The target is a plasmid stabilization system protein from Acidicapsa dinghuensis.

Target sequence: MRIRWLRQALRTLDEEATYIAADDKTAARLVVGRILEAVERLSEQPGAGRPGRVPGTRELVVRNTRYILPYRVRGDTIEILRVFHASRRPPKRW

Starting nanobody, numbered sequentially along the chain: QVQLVESGGGLVQAGGSLRLSCTASGRSIDDYMMAWFRQAPGKEREFLATVLGIDGRTYYMDSVKGRFTISRDKGKNTVYLQMDSLKPEDTAVYYCTAVDYSDDGSAYWGQGTQVTVSS

Here is the predicted structure of the unmutated complex.
């Protein structure tokens, strides 16, 4: 399936990577790599996430990180909604 | 839309070097998150390196850090992967990817270039 990153997903990826890198560049590299590999895996297995806390979405836990990827399936496309730190309260809408 | 064309792959002896190129047609590469992946036979695709488009920060997996360098040439609208100290386990098809920051967030892939490292 095709991957489409919403603008806010790209923004949150960059913000989180920047935040981690300020203290630990090695950790930032690992987190970015794991997120990008998880997104690629979703293109092959769109049902890999769990039902999301926001209706109409799913959530993929990125293994060995504190991040989740809320996403949704639209036709042949997987839309990545955010890069979201699991310790935060999710919004009512993405 | 962007088209990505990889080049620079080939056969090299262990310890050698190659530079892969990924030329983008259309918009500036600064409008994309550019990345390199590889896929060895019988294995899943593996992330290697990325350059984020907003401030040009680079990130590398530990398996290639210190040996591989991602860089950009805006004048040629090209992203490079300089690969030094190559090992037989680096043998794979190498793919360039781009994610569009400036439009609809679509992800694009090149067709790949083969790198073979002999003992």
């Amino acid at each position: 399936m095709r991957i489409r990153w919403l603008r806010q997903a790209l923004r949150t990826l960059d913000e989180e990577a920047t935040y981690i890198a300020a203290d630990d560049k090695t950790a930032a590299r690992l987190v970015v790599g794991r997120i990008l590999e998880a997104v690629e895996r979703l293109s092959e297995q769109p049902g890999a996430g769990r039902p999301g806390r926001v209706p109409g979405t799913r959530e993929l836990v990125v293994r060995n990180t504190r991040y989740i990827l809320p996403y949704r399936v639209r036709g042949d496309t997987i839309e990545i909604l955010r890069v979201f730190h699991a310790s935060r309260r999710p919004p009512k809408r993405w | 839309q962007v088209q990505l064309v990889e080049s620079g792959g080939g056969l090299v002896q262990a310890g050698g070097s190659l530079r892969l190129s990924c030329t983008a047609s259309g918009r500036s590469i600064d409008d994309y998150m550019m990345a390199w992946f590889r896929q060895a036979p019988g294995k899943e695709r593996e992330f290697l390196a990325t350059v984020l488009g907003i401030d040009g920060r680079t990130y590398y997996m530990d398996s290639v850090k210190g040996r591989f360098t991602i860089s950009r040439d805006k004048g040629k609208n090209t992203v490079y992967l300089q690969m030094d100290s190559l090992k037989p386990e680096d043998t794979a098809v190498y793919y360039c990817t781009a994610v569009d920051y400036s439009d609809d967030g679509s992800a694009y892939w090149g067709q790949g270039t083969q790198v073979t490292v002999s003992s």

The structures and binding effects below may be plausible, but all are computed rather than measured.

## Step 1: position 54

The first substitution is I to H at position 54, in the binder's CDR2. The starting design is the reference, and it has no reliable pose from which to read contacts. Histidine is predicted to be harmless but no help, and the pose stays uncertain.

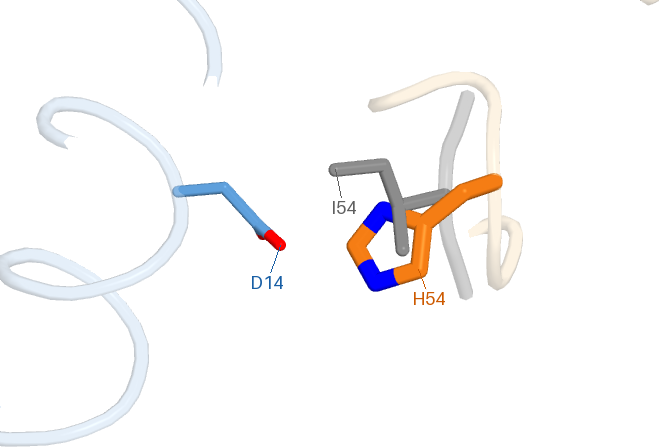
I to H at position 54 with target D14, showing the old side chain in gray, the new in orange and the target in blue. The close-ups each come from a single predicted structure, whose polar contacts are dashed; the text counts only contacts that most of the models share.

## Step 2: positions 54 and 59

CDR2 takes I to V at position 54 and Y to E at position 59, neither with known contacts. The pair is predicted to be harmful. Without a dependable pose, the cause is unclear.

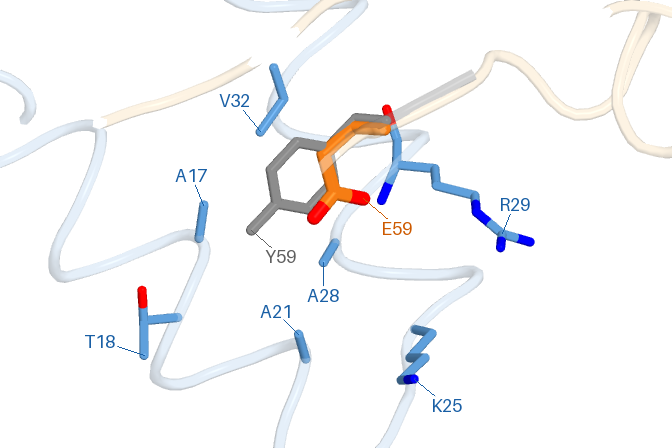
Y to E at position 59, with target A17, A28, R29 and V32.

## Step 3: positions 57, 105 and 106

Still without a settled interface, CDR2 gets R to Q at position 57, while CDR3 gets G to Y at position 105 and S to T at position 106. Together they are predicted to diminish binding. No trustworthy contacts emerge to explain why.

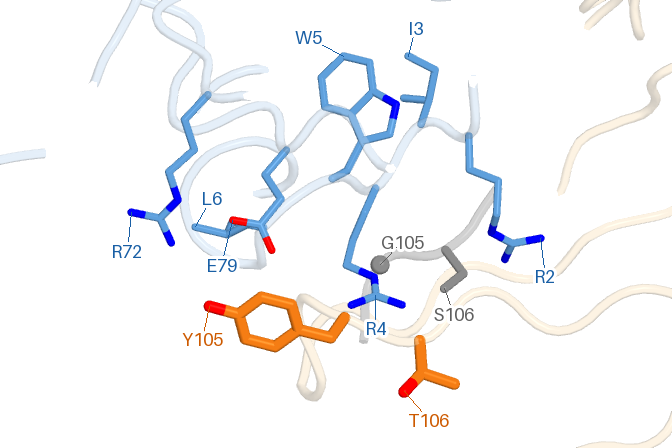
G to Y at position 105 and S to T at position 106, with target R2 through L6.

## Step 4: positions 50 and 54

Next come T to S at position 50 and I to L at position 54, CDR2 residues with no established partners. Though conservative, they are predicted to destabilize the complex. The pose remains unresolved, so the start is still the reference.

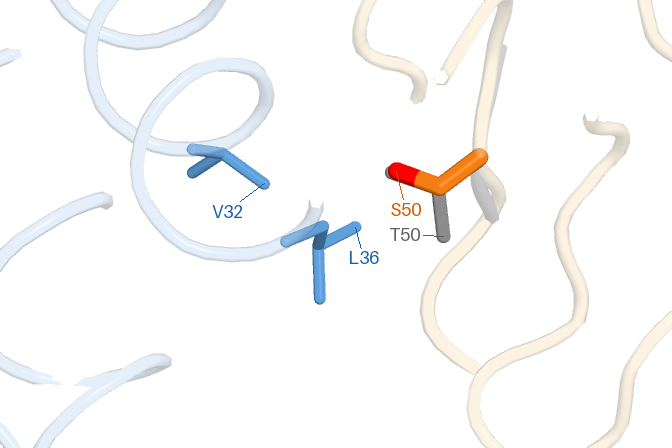
T to S at position 50, with target V32 and L36.

## Step 5: positions 54, 106 and 107

This step combines I to A at position 54 with S to L at position 106 and A to R at position 107, again without known contacts. The combination is predicted to boost binding and becomes the reference.

A pose now emerges. Binder L106 lies against R2 and R4 on a target strand, and binder R107 forms a salt bridge with E40 on a target helix. A54 makes no consistent contact. Leucine suits the aliphatic stems of arginines, so packing and charge pairing plausibly anchor CDR3, but the three effects cannot be separated.

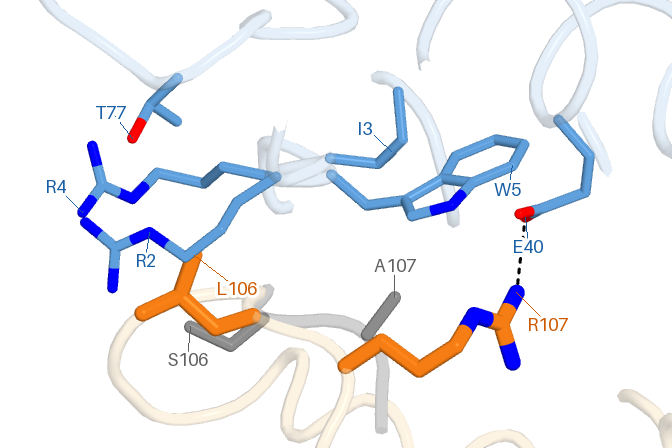
S to L at position 106 and A to R at position 107, with target R2, R4 and E40.

## Step 6: position 103

In CDR3, D to G at position 103 removes an aspartate with no lasting target contact. This is predicted to be helpful, and the reference now includes it. G103 only grazes target R7, so contacts don't explain the gain. Glycine may let the loop bend more comfortably.

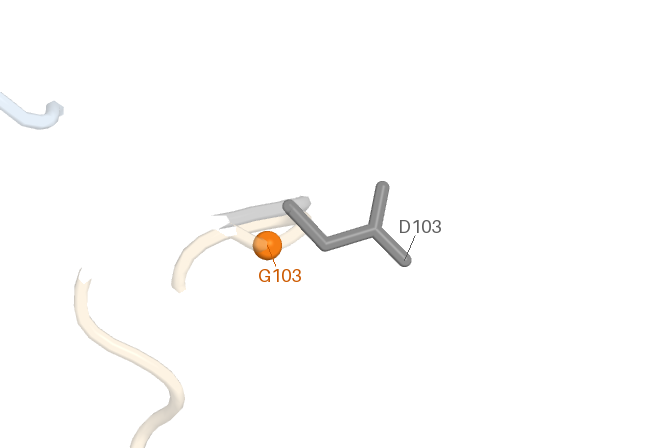
D to G at position 103, with no target residue near enough to draw.

## Step 7: position 104

The substitution is D to E at position 104, where the aspartate has a backbone hydrogen bond to target R4. It is predicted to be harmless, and the reference stays. The bond survives, probably because it depends little on the side chain. Binder L106 loses target R2, while other packing appears elsewhere.

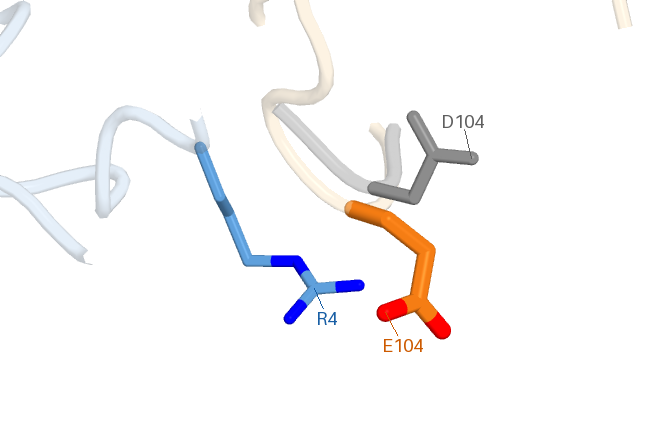
D to E at position 104, with target R4.

## Step 8: positions 59 and 106

Y to I at position 59 accompanies L to Q at position 106. The tyrosine rests on target A28, R29 and V32, and the leucine on R2 and R4. The pair is predicted to diminish binding. I59 misses A28, Q106 misses R2, and binder L52 loses target L13. Thinner packing at either site could be responsible.

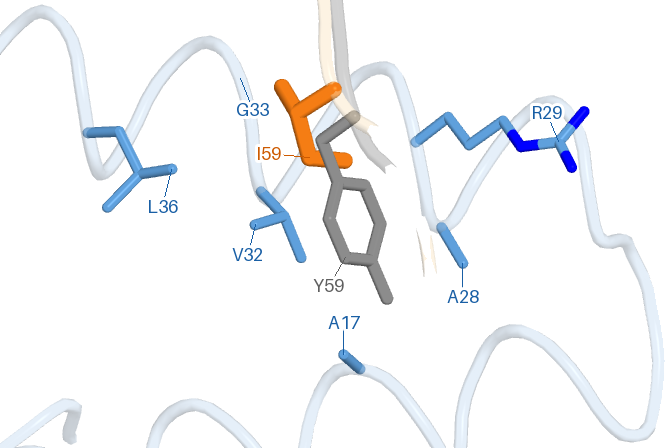
Y to I at position 59, with target A28, R29 and V32.

## Step 9: position 59

Y to H at position 59 tests the ring on target A28, R29 and V32 by itself. It is predicted to destabilize the complex severely. Histidine keeps R29 and V32 but not A28, and binder L52 again leaves target L13. New framework contacts don't compensate. This helical patch seems to need the larger tyrosine ring.

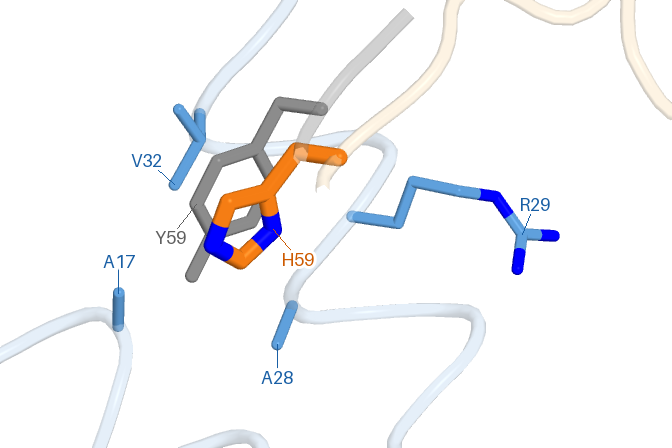
Y to H at position 59, with target A28, R29 and V32.

## Step 10: positions 103, 106 and 107

CDR3 receives G to Q at position 103, L to V at position 106 and R to S at position 107. The old residues respectively brush target R7, cover R2 and R4, and pair with E40. The set is predicted to be very harmful.

Q103 and V106 keep the same partners, while S107 packs against target I3 and bonds to it backbone to backbone. Position 107 loses its salt bridge, and binder F37 also loses target E40. That may matter, although binder R45 picks up E40, and losing the glycine or shortening the leucine could contribute too.

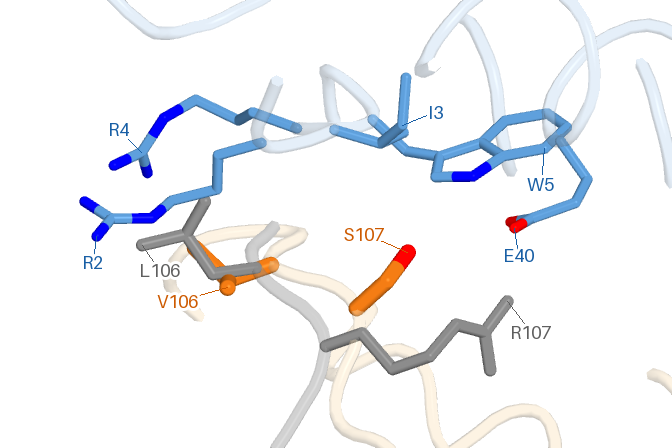
L to V at position 106 and R to S at position 107, with target R2, I3, R4 and E40.

## Step 11: position 104

D to K at position 104 reverses the charge of the residue hydrogen bonded to target R4. The change is predicted to be harmless, with no gain to keep. The backbone bond persists even with lysine, suggesting that side-chain charge matters little here.

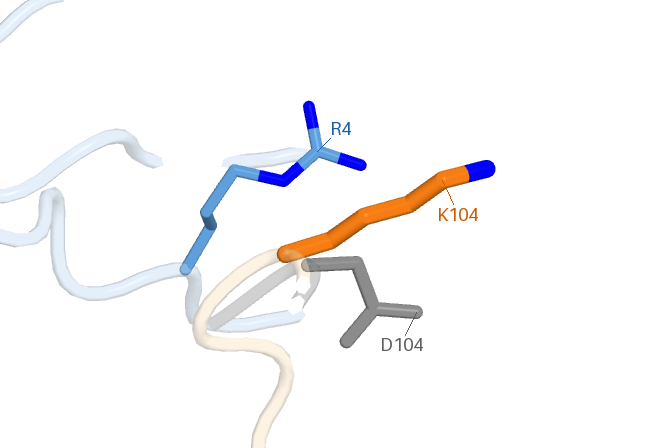
D to K at position 104, with target R4.

## Step 12: positions 101, 104 and 106

Here the substitutions are Y to G at position 101, D to G at position 104 and L to D at position 106. The originals respectively pack against target L10, bond to R4, and cover R2 and R4. Jointly they are predicted to diminish binding sharply.

D106 forms salt bridges with both arginines, but G101 scarcely reaches L10, and G104 loses the R4 bond and only skims target W5. The charge pairs apparently cannot offset lost packing and a floppier loop.

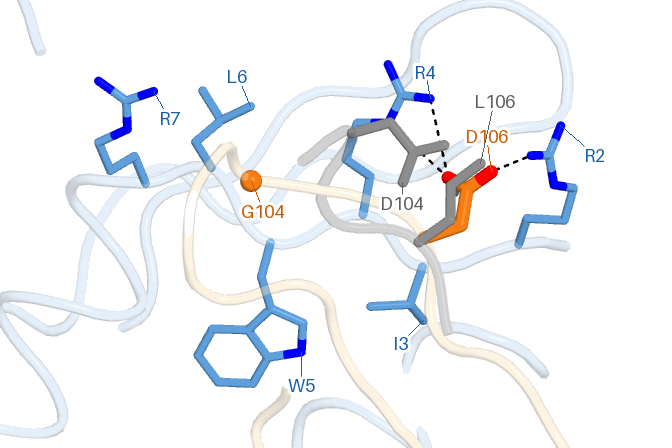
L to D at position 106 and D to G at position 104, with target R2, R4 and W5.

## Step 13: positions 58 and 99

T to A at position 58 alters a CDR2 residue that grazes target R29, and V to F at position 99 alters a CDR3 residue seated on target W5 and L10. The pair is predicted to destabilize the complex greatly. Both keep their partners, but the pose moves and binder M33 loses W5. Phenylalanine may be too bulky, though it is not tested alone.

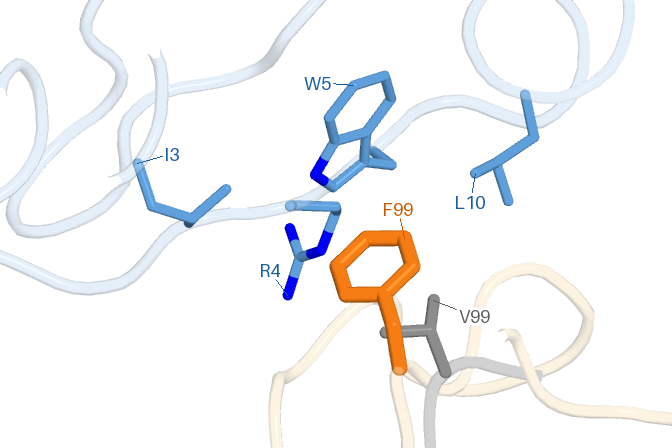
V to F at position 99, with target W5 and L10.

## Step 14: position 59

With Y to R at position 59, the tyrosine on target A28, R29 and V32 gives way to a flexible cation. This is predicted to be highly harmful. The arginine turns toward the neighboring target helix, forming a salt bridge with D14, a hydrogen bond with T18 and packing with A17. Binder M33 and F37 also lose packing. These polar bonds seem a poor trade for covering the original patch.

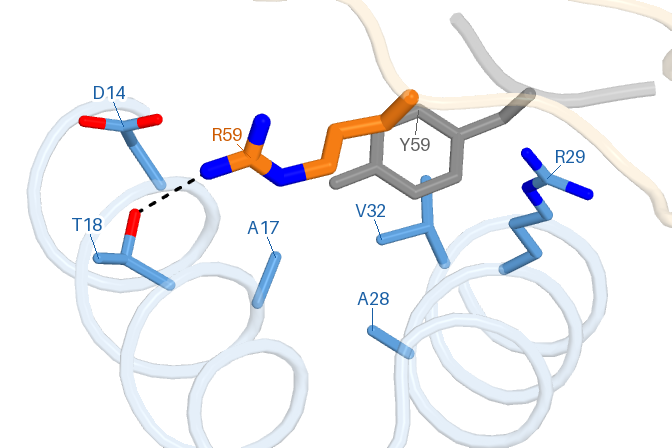
Y to R at position 59, with target D14, A17, T18 and R29.

## Step 15: positions 104 and 106

D to N at position 104 and L to E at position 106 replace the residue bonded to target R4 and the one covering R2 and R4. They are predicted to diminish binding substantially. N104 keeps the backbone bond, while E106 touches R4 and forms a salt bridge with R2. Since position 104 tolerates both E and K, losing the leucine is the likelier cause.

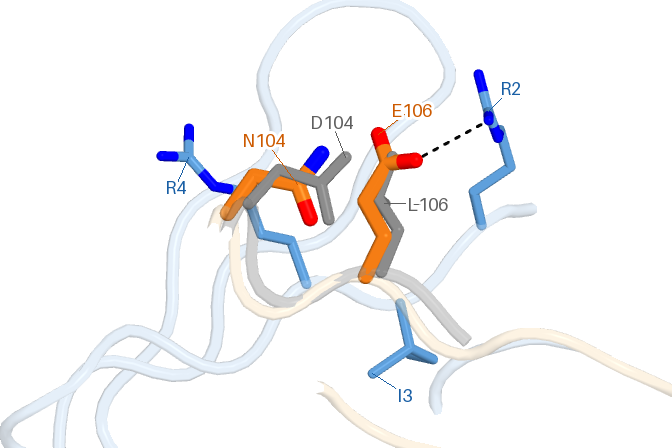
L to E at position 106 and D to N at position 104, with target R2 and R4.

## Step 16: positions 99 and 101

V to I at position 99 joins Y to K at position 101. The valine contacts target W5 and L10, and the tyrosine contacts L10. The pair is predicted to stabilize the complex and enters the reference.

I99 keeps both partners, while K101 only brushes target R7 and L10. Binder M33 trades target W5 for L13, and framework F47 gains packing with target G33 and a backbone hydrogen bond to E37. Isoleucine may fill the hydrophobic site better, but neither substitution is isolated.

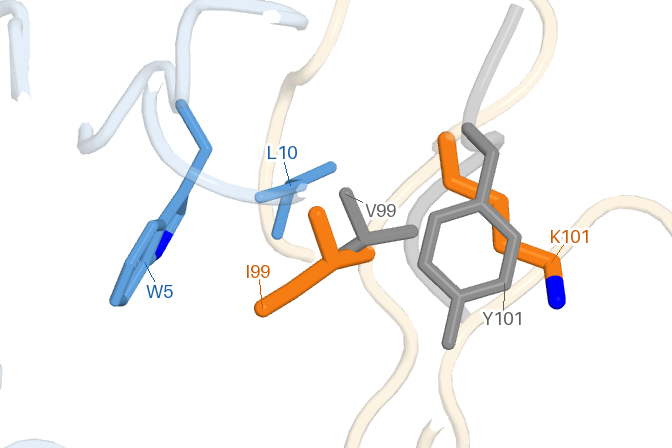
V to I at position 99 and Y to K at position 101, with target W5 and L10.

## Step 17: positions 52 and 101

L to D at position 52 replaces a CDR2 leucine lying on target L13 and D14, and K to L at position 101 replaces the lysine skimming R7 and L10. Together they are predicted to be severely harmful. No reliable pose remains. An aspartate beside hydrophobic L13 and acidic D14 is a plausible cause, though L101 may share responsibility.

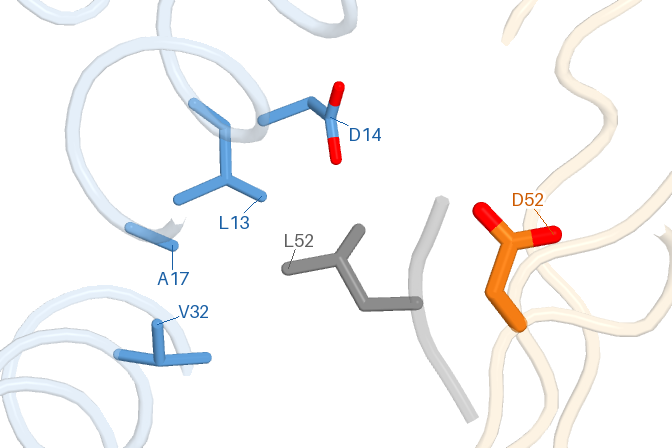
L to D at position 52, with target L13 and D14.

## Step 18: position 106

L to R at position 106 changes only the leucine covering target R2 and R4. The substitution is predicted to destabilize the complex strongly. Arginine still packs against R4 but brings positive charge close to R2, and binder F47 and L52 lose contacts. Repulsion probably adds to the cost of giving up leucine.

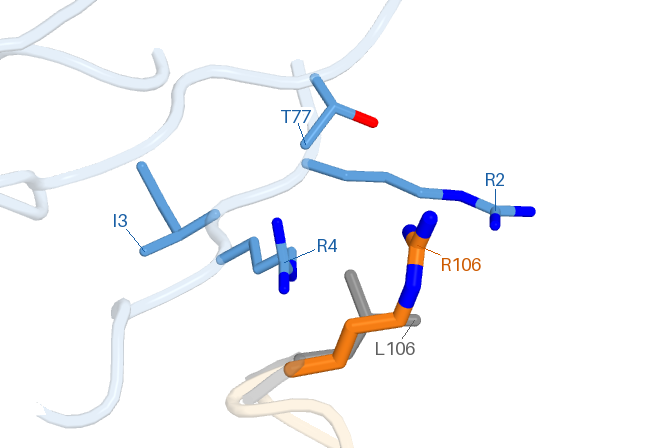
L to R at position 106, with target R2 and R4.

## What the predictions favor

The best design comes from step 16 and carries A54, I99, K101, G103, L106 and R107. It has a confidently modelled interface and is predicted to bind far better than the start.

Final sequence: QVQLVESGGGLVQAGGSLRLSCTASGRSIDDYMMAWFRQAPGKEREFLATVLGADGRTYYMDSVKGRFTISRDKGKNTVYLQMDSLKPEDTAVYYCTAIDKSGDGLRYWGQGTQVTVSS

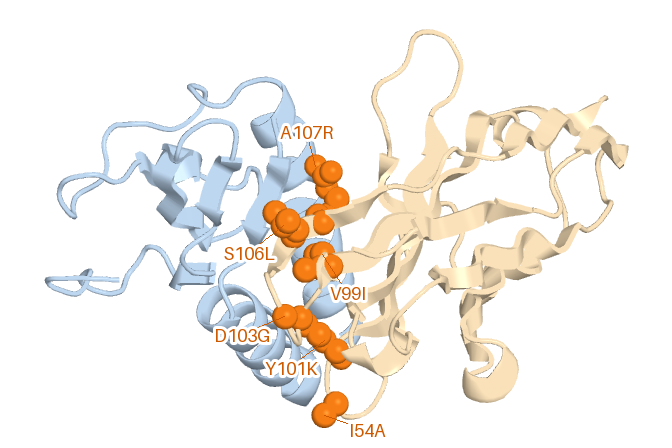
The final complex, with the target pale blue, the binder pale orange and side chains that differ from the start as orange spheres.

Along the target's first strand and just beyond it, the predictions favor a CDR3 held by backbone hydrogen bonds, from binder S102, D104, G105 and R107 to target R7, R4, W5 and I3 respectively. Position 104 accepts either charge, and glycine is preferred to aspartate at 103. The favored side chains are leucine at 106 over target R2 and R4, arginine at 107 for target E40, and a medium aliphatic residue at 99 for target W5 and L10.

On the helices, the models favor tyrosine at 59 over target A17, A28, R29 and V32, and leucine at 52 against target L13. Binder M33, F37, F47 and W109 add packing, while binder E44 and D62 pair with target R41 and R29, although none of these is varied.

The predictions argue against shrinking or charging position 59 and putting arginine at 106. Less certainly, because they come with other substitutions, they disfavor acids at 52 or 106, phenylalanine at 99 and serine at 107. A new salt bridge is not predicted to rescue any design that gives up the packing of Y59 or L106.